User: A tryptophan near the N-terminus of my target sits in the site I want to cover. The target is kinesin light chain from leotiomyceta, possibly just one domain of it.

Target sequence: MNNLAATLWNQGRWDDAEKLEVQVIETRKTKLGVDHPDTLMSMNNLAFTWKGSGKGTKAVRLIEECVRIRKRVLRIGHPHYISSYKALKIWKAKQEDIVVSSVHRQT

Starting minibinder: MSKIKEAYLEAEKEFKKSPTKEKVIKAFNYYINKLSELEGENKKEYYFAKGLMFRKFSERYDELENQ

Predicted starting complex, target first:
């Protein structure tokens, strides 16, 4: 199953990968519920795909939803929450065009 | 094969063989950092790889959580 995503990666078929992730999310929401860890993982994957495809606003909104749900259902410090929270902070900082230039590695 | 794909494949192997939650977290942090050094190579590939890497990390973490 996950080999299809790798195949699409190898072929640069980003639109097809996006379509697959949307279908998986809708199926998982129906079968498992929006709070289910597998549903949240799919939303997370789509958010990263959208970020890479120039759909930053959609990516931020989707990862915000993941973070809010994970904050509610997971312990503070859980790595799934921390990782999505870090992505959200980084993406929002760049989106807001914060004057502070983070000069951490840019090569 | 791109440097991004190589780093992803190395990470996937390391996650699968990590015997503890602590070790898989350390591997994830190491490889996410490694990917960030490669963002300039191909931005679309970089973000796609990050998402897949987090997914594979999460799968192994959850597997270890259930032991």
């Amino acid at each position: 199953m996950n080999n299809l995503a790798a195949t699409l990666w190898n072929q640069g078929r980003w639109d097809d990968a996006e379509k697959l992730e949307v279908q998986v999310i809708e199926t998982r929401k129906t079968k498992l519920g929006v709070d289910h860890p597998d549903t949240l993982m799919s939303m997370n994957n789509l958010a990263f795909t959208w970020k890479g495809s120039g759909k930053g606003t959609k990516a931020v909104r989707l990862i915000e939803e993941c973070v809010r749900i994970r904050k509610r259902v997971l312990r503070i410090g859980h790595p799934h929450y921390i990782s999505s929270y870090k992505a959200l902070k980084i993406w929002k900082a760049k989106q807001e065009d914060i004057v502070v230039s983070s000069v951490h590695r840019q090569t | 094969m791109s440097k991004i794909k190589e780093a992803y494949l190395e990470a996937e192997k390391e996650f699968k063989k990590s015997p503890t939650k602590e070790k898989v977290i350390k591997a994830f942090n190491y490889y996410i950092n490694k990917l960030s050094e490669l963002e300039g190579e191909n931005k679309k590939e970089y973000y796609f790889a990050k998402g897949l890497m987090f997914r594979k990390f999460s799968e192994r973490y959850d597997e270890l959580e259930n032991q």

How do they meet?

Expert: That tryptophan, target W9, is surrounded by binder K5 and Y8 from helix 1 and E45, F48, A49 and L52 from helix 3. Helix 3 continues across target F48 and M41 to the loop around H78. Every structure and outcome here reflects a computational prediction of the interface, not a laboratory measurement. Each step is compared with the template, the best design so far.

User: What does E45D do?

Expert: E45D ranks higher and becomes the template. The shorter acid still lies against target W9 and hydrogen-bonds to it. Elsewhere, binder L52 gains contact with target A6, while binder K5 loses its hydrogen bond to target N10. The helix may settle better, though the contacts offer no clear explanation.

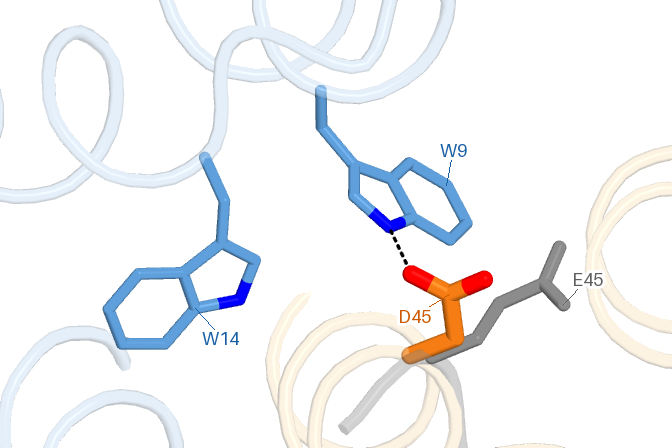
E45D, with the old side chain in gray, the new one in orange, and target W9 and W14 in blue. Only one of the repeated predictions is pictured each time, with dashes for its possible hydrogen bonds; the text follows the consensus of the predictions, so the two can differ.

User: And Y47F, nearby on helix 3?

Expert: It is predicted to be neutral, so Y47 stays. Without its hydroxyl, the ring still rests on target F48, K51 and G52 but no longer reaches W91, a contact that seems to matter little.

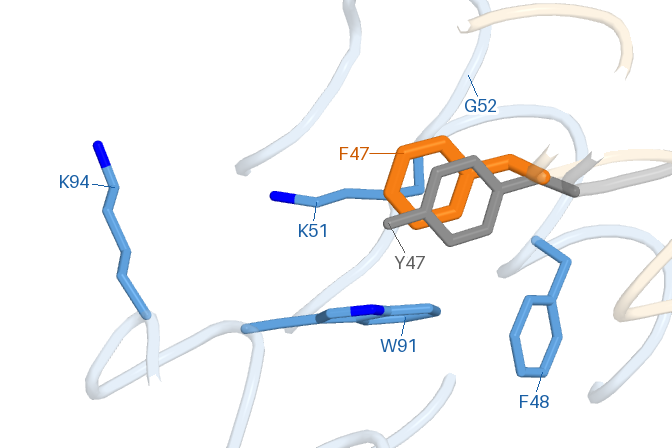
Y47F beside target F48, K51, G52 and W91.

User: What about D62E?

Expert: Predicted affinity is lower, and the edit is dropped. Near the end of helix 3, D62 hydrogen-bonds to target H80. Glutamate only touches that histidine, and binder Y61 loses contact with it. The charge is unchanged, so the extra length probably misplaces the carboxylate.

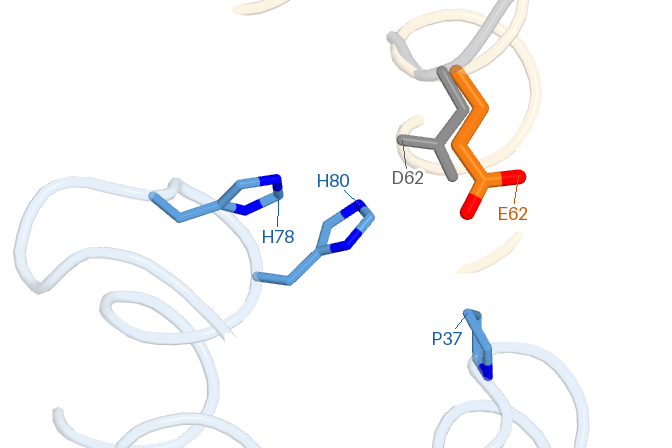
D62E with target P37, H78 and H80.

User: How does F54Q+R55T fare?

Expert: It ranks far higher, and both edits enter the template. In the middle of helix 3, F54 lies against target F48 and S83, whereas Q54 keeps the F48 contact and hydrogen-bonds to target N44. R55 touches target N2 and M41, and T55 retains only M41. An amide may suit this partly polar patch, and removing arginine may ease repulsion from target R28, which is close in the starting design. Neither edit can be credited alone.

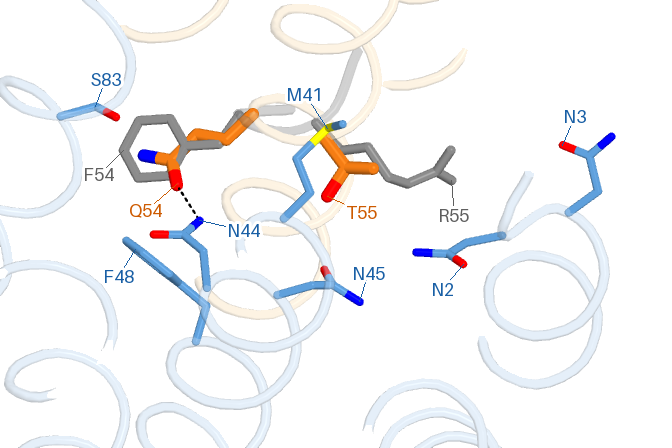
F54Q+R55T among target N2, M41, N44, F48 and S83.

User: What happens with S58E?

Expert: This edit is computed to be favorable and is carried forward. Both side chains touch target M41 and H80, but glutamate trades serine's hydrogen bond to H80 for a salt bridge with target R70. Binder Q54 also gains a hydrogen bond to target S83 while leaving target F48. The new charge pair is a plausible source of the gain.

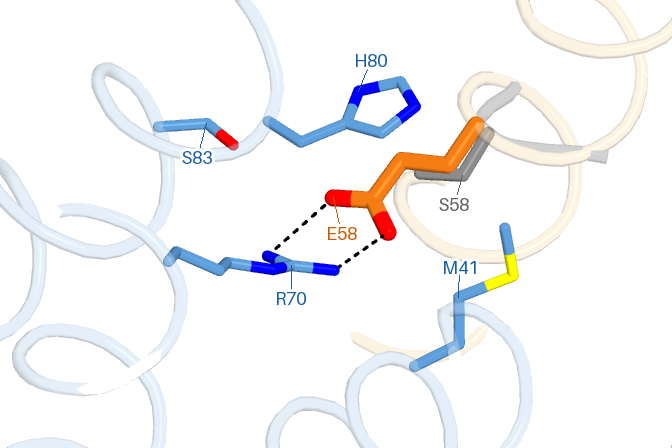
S58E with target M41, R70, H80 and S83.

User: And E12D+F48L?

Expert: The pair ranks about level with the template, which stands. On helix 1, E12 only grazes target N3, and D12 has no lasting contact. Binder F48 reaches target A5, W9, W14, A17, E21 and T49, while leucine keeps just the tryptophans. Binder T55 picks up target N2. Greasy contact with the tryptophans may be most of what position 48 needs, though the paired edit clouds that inference.

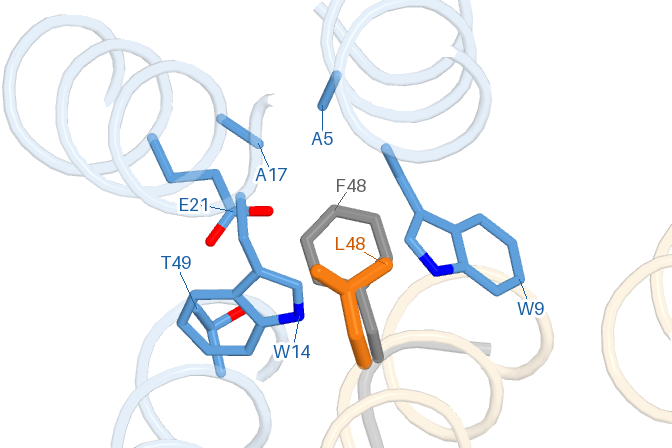
F48L near target A5, W9, W14, A17, E21 and T49.

User: What comes of G51A+E58Y?

Expert: Predicted affinity is far lower, so neither is kept. Binder G51 just brushes target N45 and F48, and alanine presses against them. Y58 adds contact with target P79 and S83, including a hydrogen bond to the P79 backbone, but gives up the R70 salt bridge. Binder L52 loses its backbone hydrogen bond to target N45, and binder Y61 leaves target H78 and H80. Crowding at 51 and lost charge at 58 could both contribute.

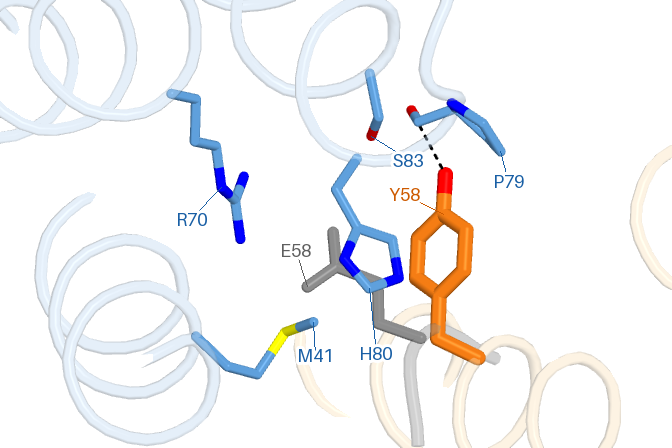
E58Y beside target M41, R70, P79, H80 and S83.

User: How about I4L+G51S?

Expert: It ranks lower and is set aside. On helix 1, I4 skims target W9, while L4 makes no stable contact. Serine, like alanine, sits against target N45 and F48, and the backbone hydrogen bond from binder L52 to target N45 again disappears. This suggests that glycine lets helix 3 approach closely, although neither step isolates position 51.

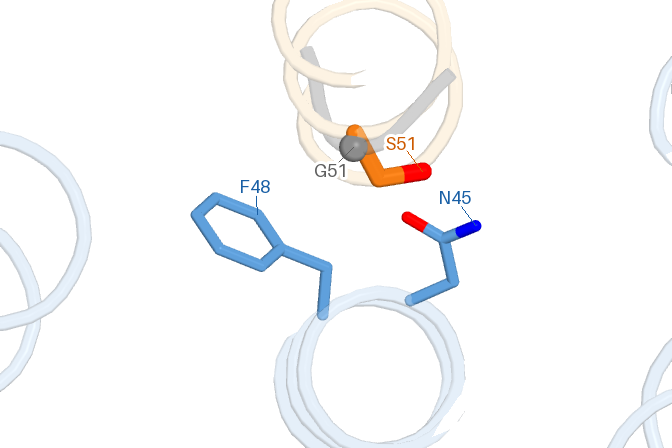
G51S facing target N45 and F48.

User: What does L52F do?

Expert: L52F is predicted to be beneficial and joins the template. Leucine touches target A6 and W9. The larger ring also reaches A5, E21 and N45 on the target, preserving the backbone hydrogen bond to N45. Binder D45 gains a hydrogen bond to target W14, while binder F48 gives up target A5 and A17. Phenylalanine likely fills the space beside W9 more completely.

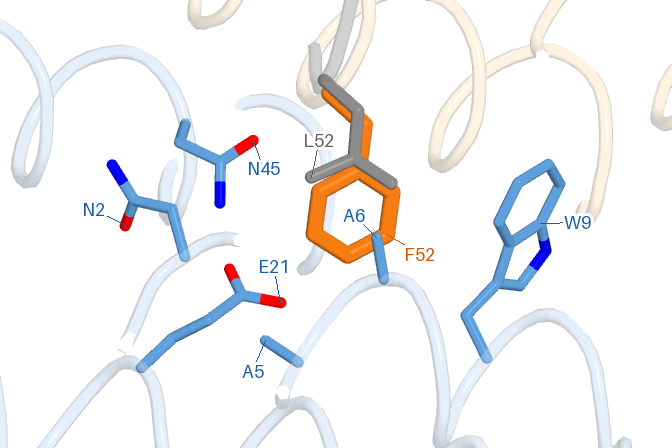
L52F among target A5, A6, W9, E21 and N45.

User: And D45W+F48Y?

Expert: Together they are computed to be strongly unfavorable, and the template is unchanged. W45 touches target W9, N10 and W14 but lacks aspartate's hydrogen bonds to the tryptophans. Y48 keeps target W9 and T49 while losing W14 and G52, and binder K5 lets go of target W9 and the N10 backbone. A new salt bridge between binder E39 and target K94 does not compensate. Added bulk may disrupt this cluster, but the blame cannot be divided.

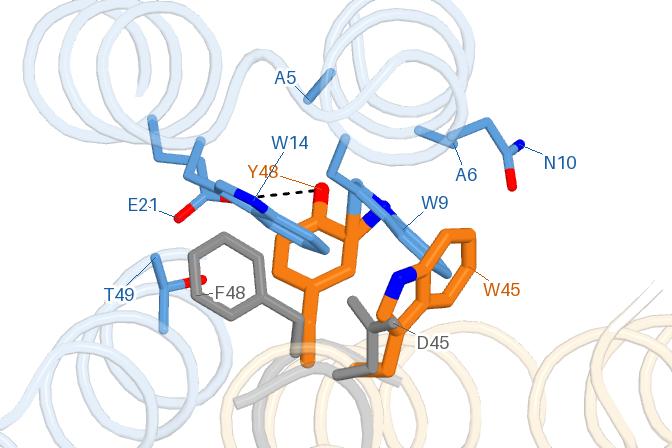
D45W+F48Y with target W9, N10, W14 and T49.

User: What about K56R?

Expert: Predicted affinity is about the same, so K56 remains. Either basic side chain hydrogen-bonds from helix 3 to target N3, apparently doing the same job. An added hydrogen bond between binder T55 and target N45 brings no evident benefit.

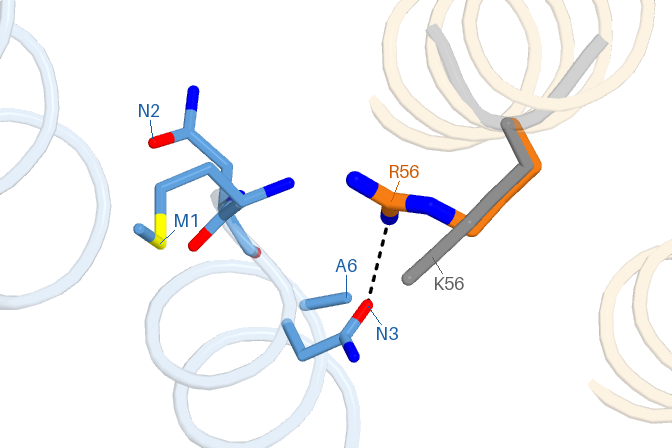
K56R near target M1, N2, N3 and A6.

User: How does Q54H compare?

Expert: It is computed to be neutral and is not adopted. Q54 hydrogen-bonds to target N44 and touches S83, whereas histidine leans on target F48. Binder T55 and E59 also gain contact with target M41. The N44 bond therefore looks replaceable.

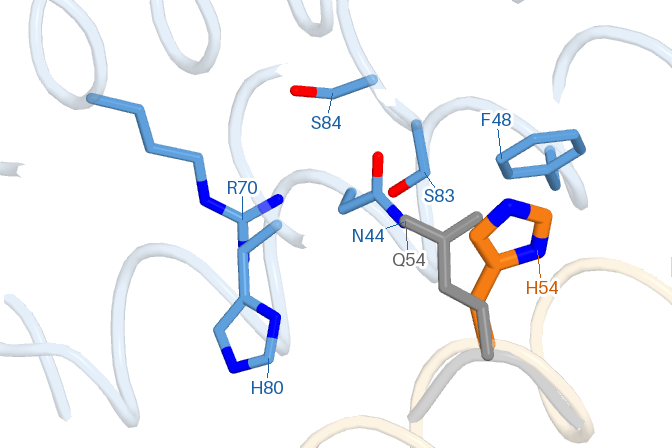
Q54H beside target N44, F48 and S83.

User: What happens with F48E on the binder?

Expert: It is predicted to be deleterious, so phenylalanine stays. Glutamate retains target W9 and T49 but loses W14 and G52. A carboxylate probably suits this nonpolar patch poorly. The tyrosine variant also loses W14 while the leucine variant keeps it, which fits a role for that contact.

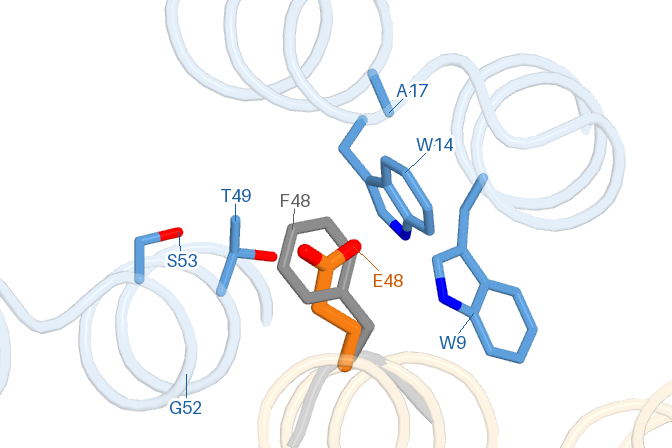
F48E with target W9, W14, T49 and G52.

User: And Y61S?

Expert: Y61S ranks lower and is discarded. Late in helix 3, tyrosine lies across target H78, P79 and H80 and hydrogen-bonds to R75. Serine only just reaches H80, so it seems too small to cover this end of the site.

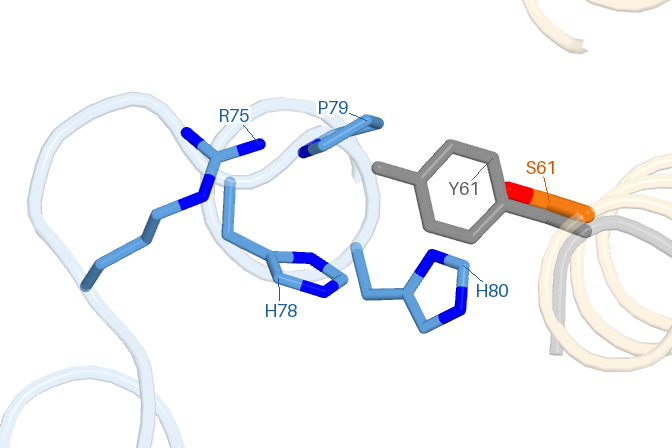
Y61S near target R75, H78, P79 and H80.

User: What does K44R+Q54K do?

Expert: The ranking hardly moves, and the template holds. Early in helix 3, R44 keeps lysine's contact with target W14 and adds target G52 and a salt bridge to D15. K54 loses the hydrogen bond to target N44 but forms one with S83 and touches target F48. The edits may offset each other, or each may matter little. A new salt bridge does not guarantee a gain.

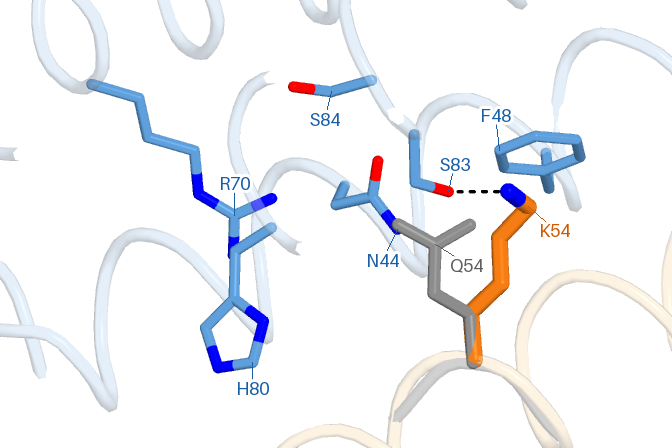
Q54K among target N44, F48, R70 and S83.

User: What about Y47F on the current template?

Expert: Again it is predicted to be neutral, and Y47 is retained. Both rings rest against target F48, K51 and G52, so the hydroxyl appears dispensable in this background too.

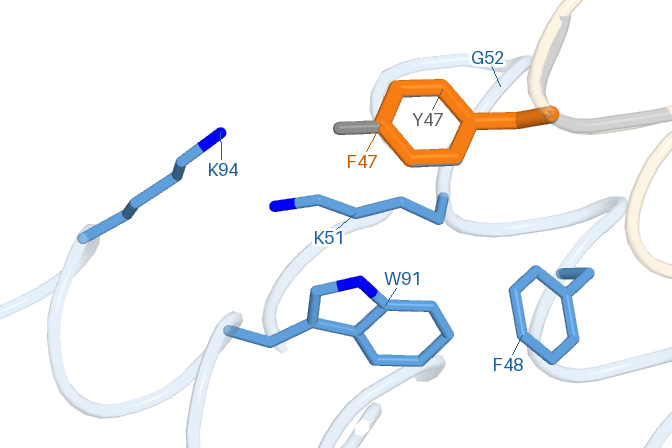
Y47F with target F48, K51 and G52.

User: How does D45K fare?

Expert: It is computed to be unfavorable, leaving D45 in place. Lysine lies along target W9 and W14 without hydrogen-bonding to them, and binder Y8 loses target A6. A tryptophan's ring NH is a donor, so aspartate can accept its hydrogen bond and charged lysine cannot. That likely explains the drop.

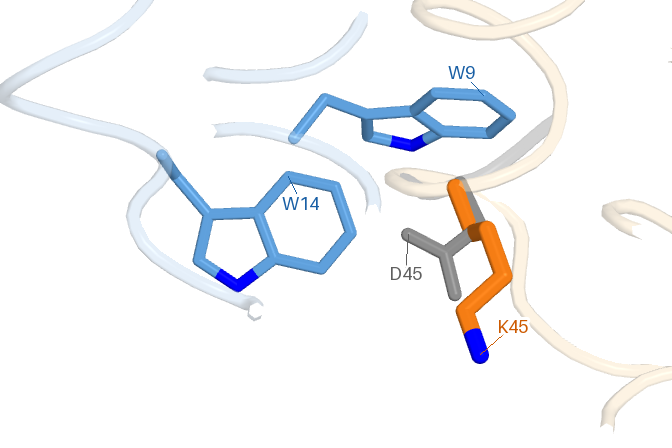
D45K beside target W9 and W14.

User: And I32M?

Expert: Predicted affinity is essentially unchanged, and I32 stays. Neither side chain at this helix 2 position makes a persistent contact with the target, which fits the lack of effect.

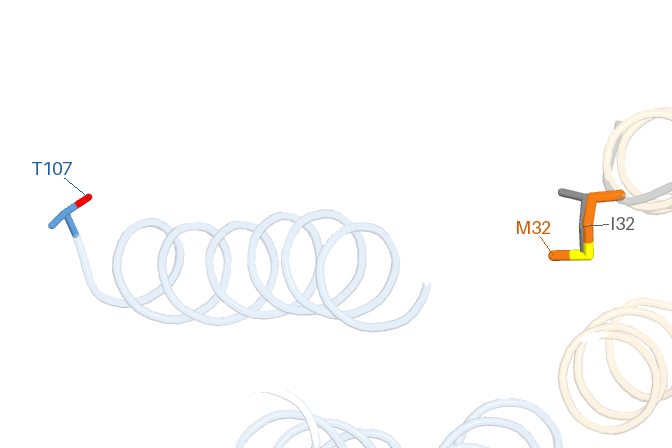
I32M with target T107.

User: Which design is best overall?

Expert: It is the template carrying E45D+L52F+F54Q+R55T+S58E. It ranks far higher than the start, and its interface is predicted with confidence.

Its sequence: MSKIKEAYLEAEKEFKKSPTKEKVIKAFNYYINKLSELEGENKKDYYFAKGFMQTKFEERYDELENQ

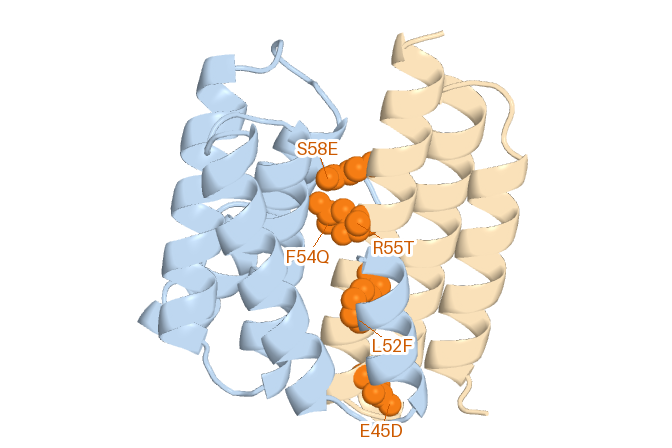
The whole final complex, with the target in pale blue, the binder in pale orange, and side chains that differ from the start as orange spheres.

User: What does this target want from a binder?

Expert: The predictions favor a long helix laid closely across the site, with helix 1 helping to enclose target W9. Around target W9 and W14, they prefer a short hydrogen-bond acceptor at binder position 45, a hydrophobic side chain at 48 and phenylalanine at 52.

In the middle, they favor glycine at binder 51, and a polar residue at 54 together with threonine at 55, though these preferences come from paired edits. Glutamine and histidine rank alike at 54. At the far end, they favor binder E58 against target R70, binder Y61 over target H78 to H80, and the short binder D62 bonded to target H80. Binder positions 47 and 56 tolerate conservative swaps.

The binder edits they disfavor are lysine at 45, glutamate at 48 or 62, serine at 61, bulkier rings at 45 and 48 together, and the combinations that put a side chain at 51, especially the one that also replaces the acid at 58.